# Reading a minibinder's interface with RnfH

The binder covers a varied surface on the protein RnfH from Coxiella burnetii: strands bearing small and charged side chains, neighbouring loops that expose tyrosine, leucine and methionine, and an arginine-rich helix. Everything said here about structures and binding comes from computational prediction, not measurement.

Target sequence: MISIIIAYATPEKQVEIPLTVEESCTLVVAVKRSGILQQFPEINLSQAIVGIHNKRTALDAGLRDGDRIEIYRPLTMDPKQARLLRAKRGKIRRMVRGEAG

Starting binder, 63 residues: PLTPVGRQAASLFRRIIRESGLSEAKVRNLMRRLRAFERRVENGGSLAYNQALMEKALLDAAQ

The binder meets this surface with helices 1 and 3 and the loops leading into them. We compare each mutant with the parent sequence, the best design so far, which changes only when a mutant outranks it.

## T3S

Binder Thr3 hydrogen-bonds to the backbone of target Asn54 and rests against Asn54 and Lys55. Does T3S retain less predicted affinity than the parent sequence?

Result: No, it is predicted to retain about the same. Serine keeps the hydrogen bond but loses the packing, and the binder shifts. Threonine's methyl group seems dispensable.

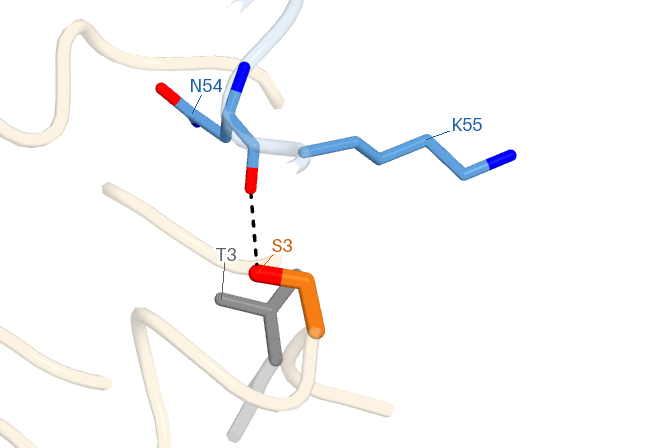
T3S beside target Asn54 and Lys55, with the old side chain gray, the new one orange and target residues blue. Here and below, any dashes link polar atoms that lie close in one sampled model; a bond that most other predictions lack is treated as absent in the text.

## K56I

Lys56, in binder helix 3, lies against target Pro11. Is the K56I mutant predicted to bind more strongly?

Result: No, it probably binds more weakly in the model. Isoleucine still touches Pro11 while the binder shifts position, and the contacts offer no clear explanation.

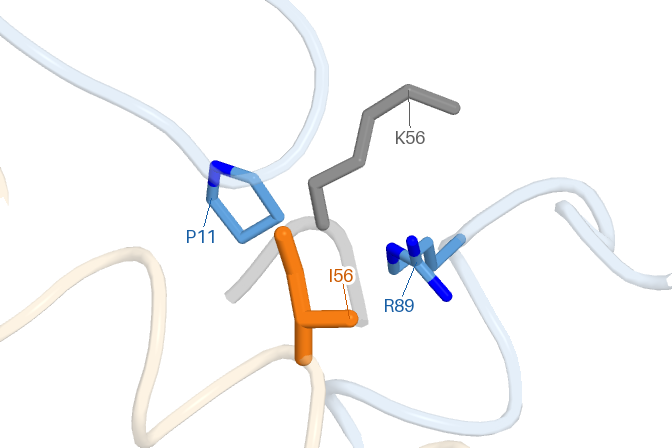
K56I with target Pro11 and Arg89.

## L12Q/G45E/Y49I

Binder Leu12 touches target Met77, Gly45 makes a backbone hydrogen bond to target Asn54, and Tyr49 meets target Gln14. Does L12Q/G45E/Y49I strengthen the binder's modelled hold?

Result: Yes, predicted binding strengthens, and this becomes the parent sequence. Gln12 settles against target Leu75, Glu45 keeps the backbone bond, and Ile49 just grazes target Ala9, Glu16, Arg68 and Glu70. Binder Glu55 also reaches Leu75. A closer fit around that leucine may help, but we cannot credit any single mutation.

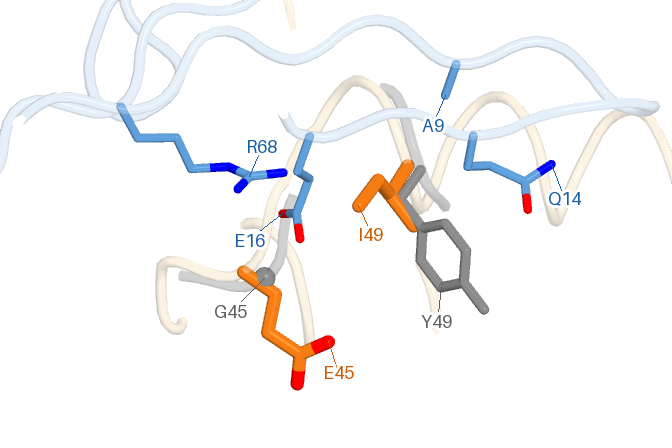
Y49I and G45E with target Ala9, Gln14, Glu16 and Arg68.

## V5L

Val5, in binder helix 1, now touches target Tyr72. True or false: V5L would cost some predicted binding.

Result: False; it gains predicted binding and is carried forward. Leu5 spans target Ile49, Arg56 and Tyr72, and the backbone of binder Gly44 bonds to target Arg68. Leucine may fit this patch better than valine, which branches close to the backbone.

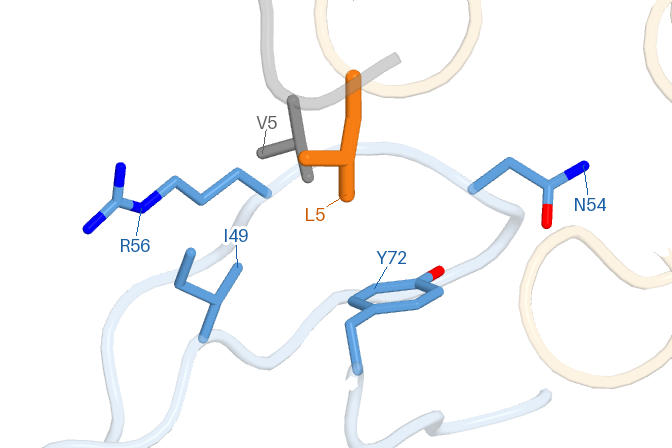
V5L among target Ile49, Asn54, Arg56 and Tyr72.

## F13L

Further along helix 1, binder Phe13 leans on target Leu75. Does F13L retain less computed affinity than the parent sequence?

Result: No, it is predicted to hold more, and we keep the mutation. Leu13 touches the same Leu75, so the contacts do not explain the gain. Perhaps a smaller aliphatic side chain fits more easily than a rigid ring.

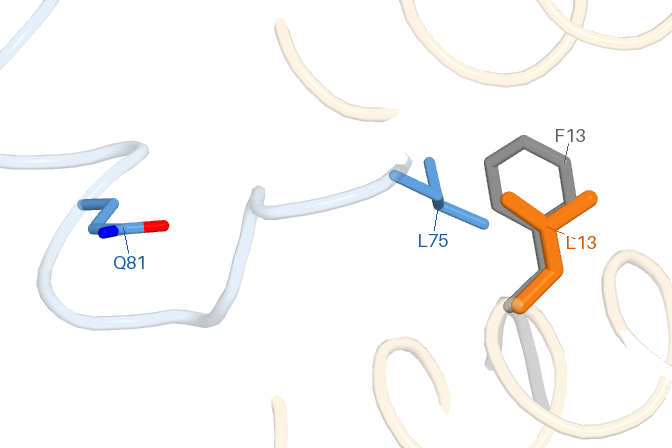
F13L with target Leu75 and Gln81.

## A48L

Ala48, early in binder helix 3, sits against target Glu70 and Tyr72, with a backbone hydrogen bond to Glu70. Is A48L predicted to bind more strongly?

Result: No, it appears comparable. Leucine keeps those contacts and adds target Ala7, Tyr8 and Ala9. However, the binder shifts and its Ile16 leaves target Met77 and Asp78, so gains and losses may cancel.

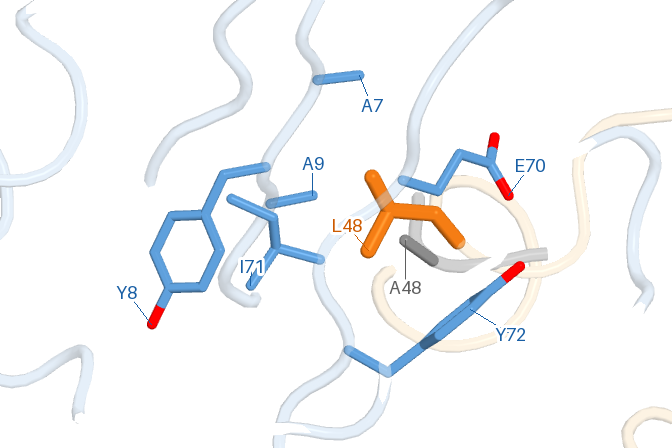
A48L with target Ala7, Tyr8, Ala9, Glu70 and Tyr72.

## L47S

Binder Leu47 lies against target Asn54 and Tyr72, while its backbone bonds to Asn54 and Glu70. Does L47S strengthen the predicted hold on the target?

Result: No, predicted binding gets far weaker. Serine preserves the backbone bonds and even adds a hydrogen bond to Asn54, but its packing is gone. The likely lesson is that this position needs enough bulk to cover Asn54 and Tyr72, and an extra polar contact cannot substitute.

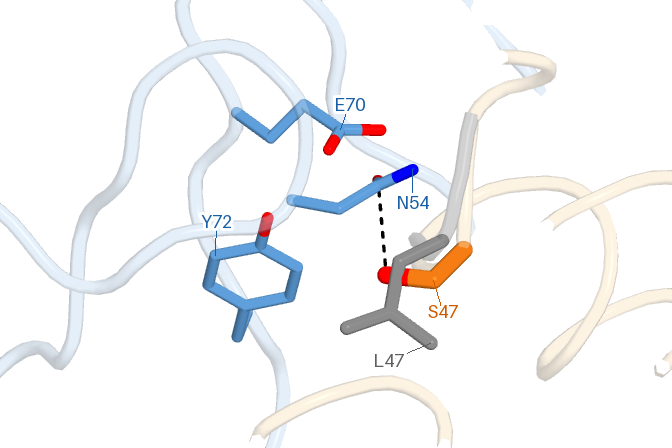
L47S with target Asn54, Glu70 and Tyr72.

## A48V

Return to binder Ala48, over target Glu70 and Tyr72. True or false: A48V would sacrifice some modelled binding.

Result: False; predicted binding is retained at about the same level. Valine keeps the backbone bond and also reaches target Ala7 and Tyr8. As with leucine, there seems to be room for more side chain but little reward.

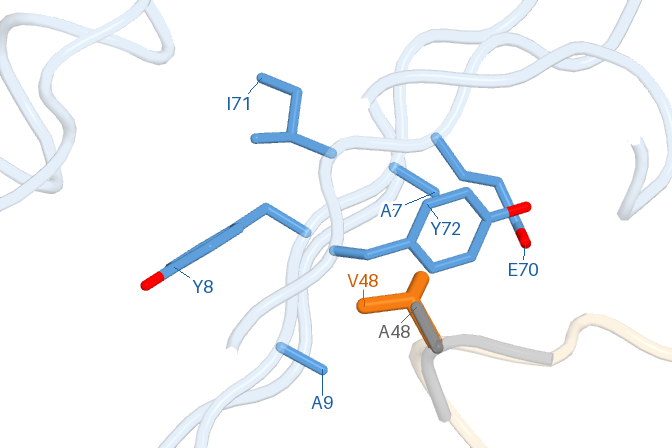
A48V with target Ala7, Tyr8, Glu70 and Tyr72.

## L59Q

Leu59, late in binder helix 3, bridges target Pro11 and Met77. Is L59Q expected to retain less affinity than the parent sequence?

Result: No, expected affinity is much the same. Glutamine keeps Pro11 and lets go of Met77, while binder Glu19 gains a salt bridge to target Arg83. A hydrophobic side chain seems optional here.

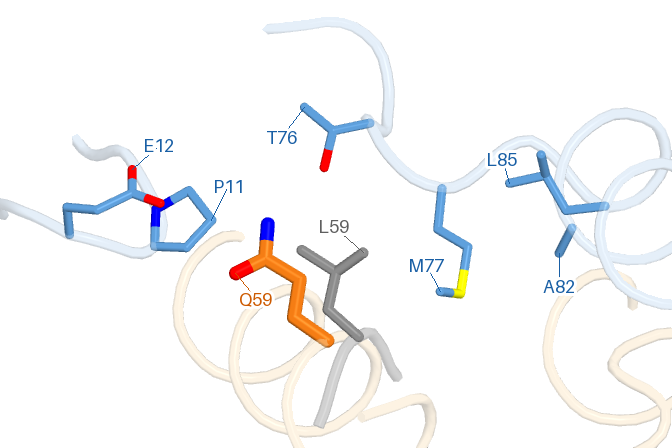
L59Q with target Pro11, Met77 and nearby residues.

## L47H

Consider binder Leu47 again, covering target Asn54 and Tyr72. Is the L47H mutant predicted to bind more strongly?

Result: No, it appears comparable. Histidine maintains both the backbone bonds and the packing. Set beside serine, this suggests that filling the space matters more than being strictly hydrophobic.

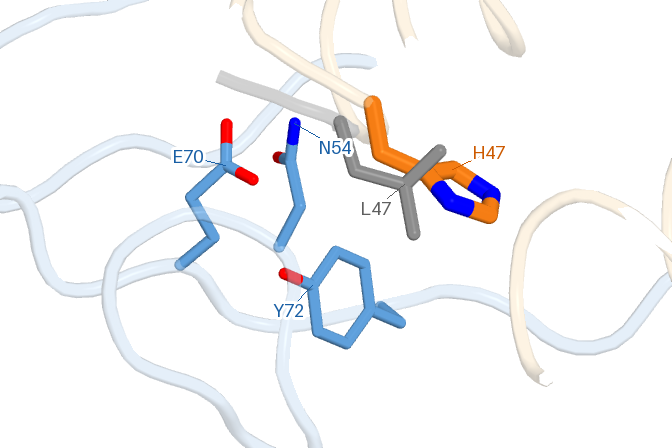
L47H with target Asn54, Glu70 and Tyr72.

## L5A

Binder Leu5 reaches target Ile49, Arg56 and Tyr72. Does L5A tighten the computed hold?

Result: No, predicted binding stays roughly where it was. Alanine touches only Arg56, but binder Gln8 gains a hydrogen bond to that arginine and binder Glu19 pairs with target Arg97. These may compensate, and size alone cannot explain leucine's advantage over valine.

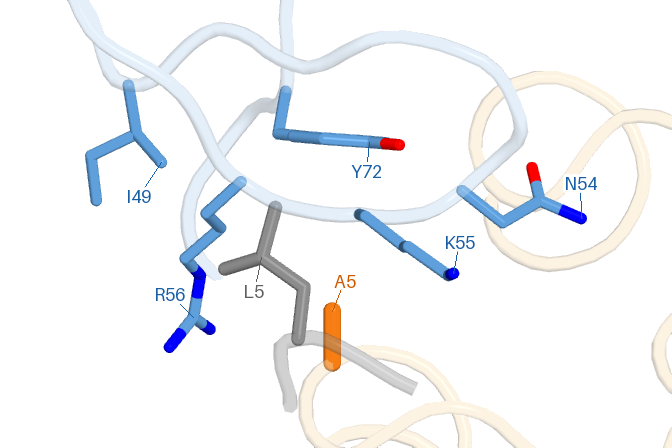
L5A with target Ile49, Arg56 and Tyr72.

## A9M/Q12L/Q51Y

Binder Ala9 brushes target Leu75, while binder Gln12 and Gln51 rest against it. Gln51 also hydrogen-bonds to the backbone of target Arg73. True or false: A9M/Q12L/Q51Y would cost predicted binding.

Result: True, binding is lost in the model. Met9 meets target Tyr72 and Met95, Leu12 moves to target Met95 and Val96, and Tyr51 keeps Leu75 without the hydrogen bond. Binder Leu13 also leaves Leu75. Disruption along this target loop may be responsible, though the mutations' effects cannot be separated.

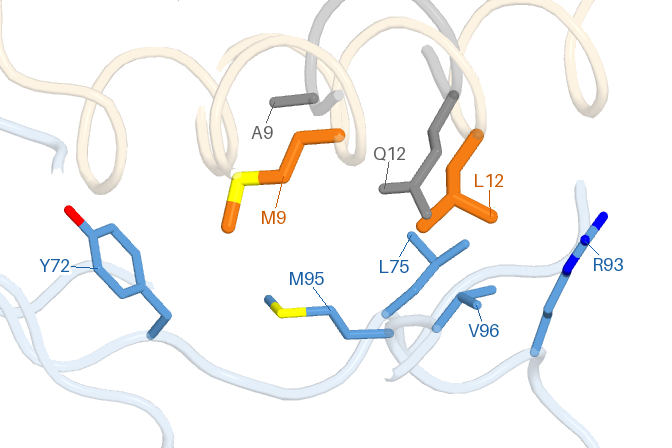
Q12L and A9M with target Tyr72, Leu75, Met95 and Val96.

## E19D

Glu19, in binder helix 1, touches target Pro79. Does E19D leave less predicted affinity than the parent sequence has?

Result: No, the prediction is about the same. The shorter aspartate forms a salt bridge with target Lys88, while binder Ile16 loses target Met77 and Asp78. This looks like an even trade.

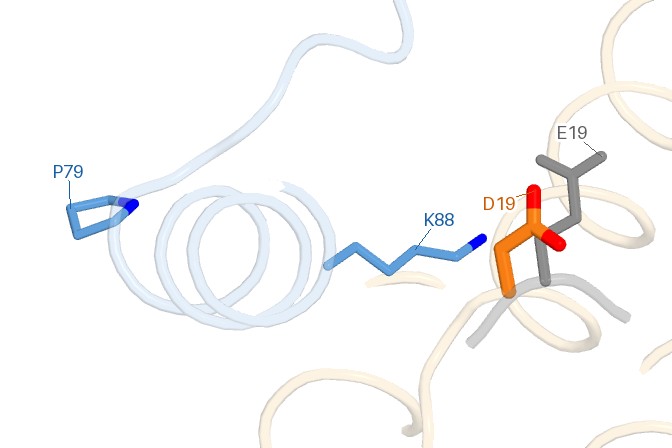
E19D with target Pro79 and Lys88.

## Q51I

In helix 3, binder Gln51 bonds to the backbone of target Arg73 and lies against Leu75. Is Q51I predicted to bind more strongly?

Result: No, it appears to bind more weakly in the model. Isoleucine's side chain cannot hydrogen-bond and scarcely reaches Leu75. This single mutation suggests that glutamine's reach and amide group matter, which may also partly explain the mutant containing Q51Y.

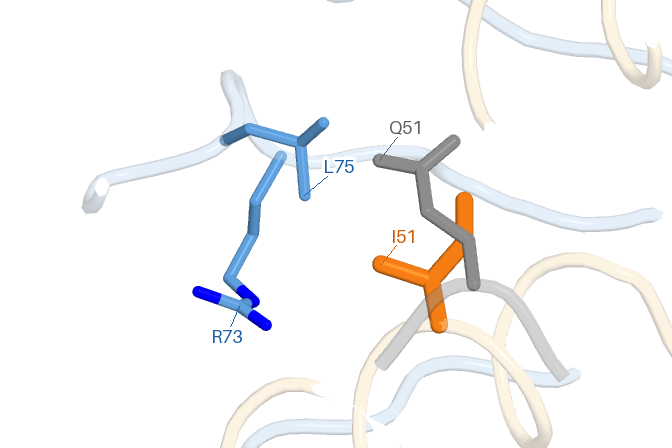
Q51I with target Arg73 and Leu75.

## T3S/E19D/A62M

Binder Thr3 contacts target Asn54 and Lys55, Glu19 touches target Pro79, and the backbone of Ala62 bonds to target Arg86. Does T3S/E19D/A62M strengthen the modelled hold?

Result: No, predicted binding hardly moves. Ser3 keeps only its hydrogen bond, Asp19 stays on Pro79, and Met62 trades the backbone bond for packing against target Met77, Ala82 and Leu85. These peripheral positions seem tolerant.

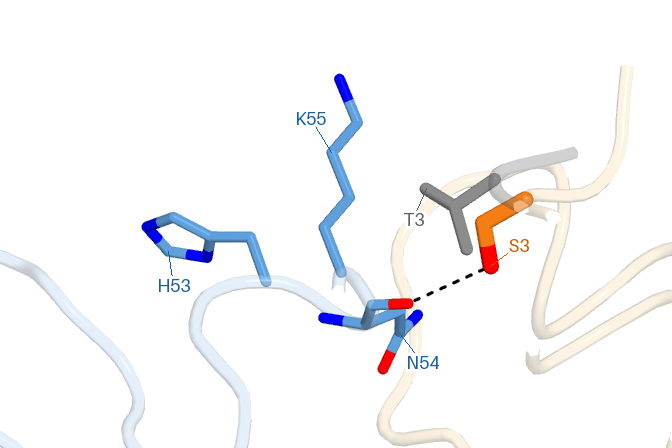
T3S with target His53, Asn54 and Lys55.

## L5E/S46Y/I49F

Binder Leu5 covers target Ile49, Arg56 and Tyr72. Binder Ser46 touches target Arg68 and hydrogen-bonds to Glu70, and the binder's own Ile49 meets target Ala9, Gln14 and Glu16. True or false: L5E/S46Y/I49F would cost computed binding.

Result: True, and the predicted loss is large. Glu5 forms a salt bridge with Arg56 and Phe49 spreads further across the target's strands, but Tyr46 loses the Glu70 bond and binder Thr3 loses its contacts. A charge at position 5 or a bulky ring at 46 may fit poorly, but no mutation can be singled out.

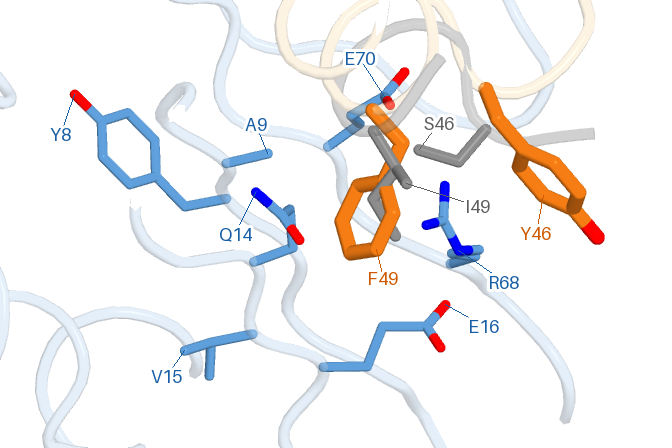
I49F and S46Y with target Ala9, Gln14, Glu16, Arg68 and Glu70.

## Q63W

Gln63, at the binder's C-terminus, has no lasting contact with the target. Does Q63W retain less modelled affinity than the parent sequence?

Result: No, modelled affinity is about the same. Tryptophan lies against target Ala82, Leu85, Arg86 and Arg89. Contacts made by a mobile chain end may simply be worth little.

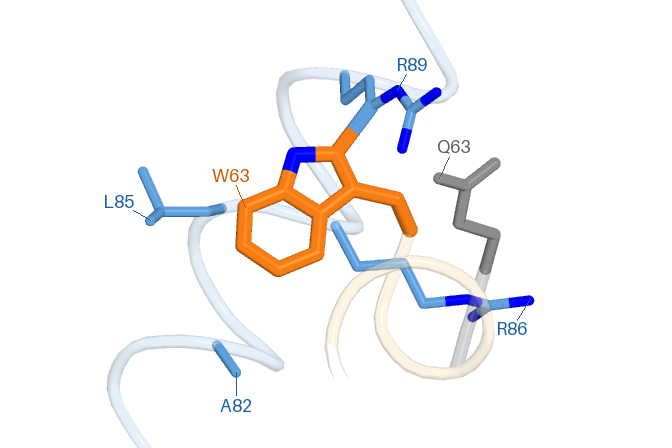
Q63W with target Ala82, Leu85, Arg86 and Arg89.

## K56V

Binder Lys56 still rests on target Pro11. Is K56V predicted to bind more strongly?

Result: No, it appears comparable. Valine keeps the Pro11 contact, so lysine's charge seems unnecessary. Isoleucine's probable loss came in a different parent sequence, and the contacts do not explain the difference.

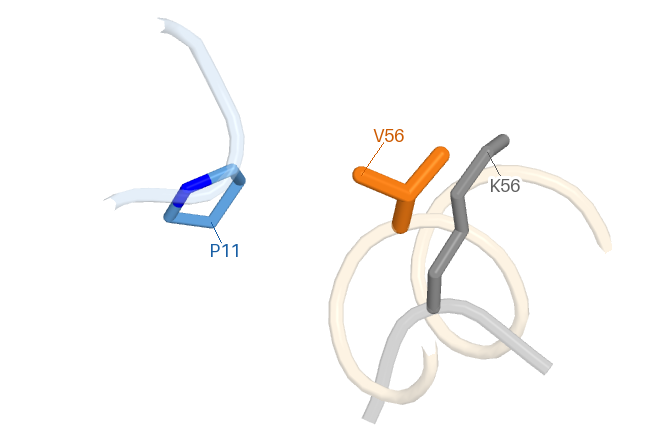
K56V beside target Pro11.

## What RnfH wants from a binder

The best design carries V5L/L12Q/F13L/G45E/Y49I. It ranks far above the start, with a confidently predicted interface.

Its sequence: PLTPLGRQAASQLRRIIRESGLSEAKVRNLMRRLRAFERRVENGESLAINQALMEKALLDAAQ

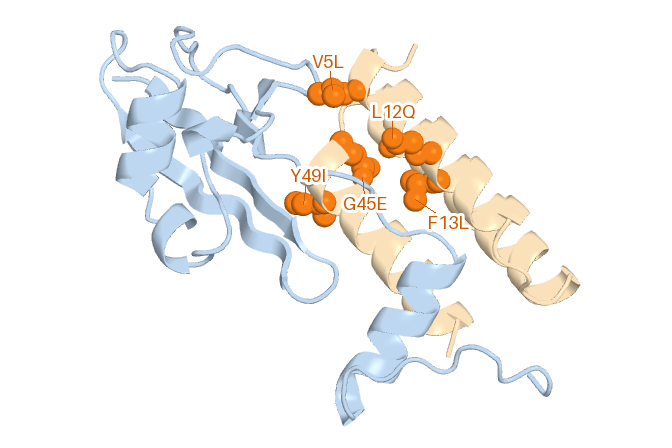
The whole complex, with the target pale blue, the binder pale orange and side chains that differ from the start as orange spheres.

The predictions favor an interface anchored around the start of binder helix 3, where backbone hydrogen bonds reach target Asn54, Arg68 and Glu70. Binder position 47 does best with enough bulk to cover target Asn54 and Tyr72, as leucine or histidine provides. Position 51 favors glutamine, bonded to the backbone of target Arg73.

On binder helix 1, the predictions prefer leucine to phenylalanine at 13, against target Leu75, and leucine to valine at 5, although alanine also serves there. Binder Gln12, Glu45 and Ile49 are supported only as a group.

The models argue against serine at 47, isoleucine at 51 and probably at 56, and the combinations A9M/Q12L/Q51Y and L5E/S46Y/I49F. Larger side chains at binder positions 48, 62 and 63 touch more of the target without evident predicted benefit, so preserve the central packing and hydrogen bonds before reaching for more surface.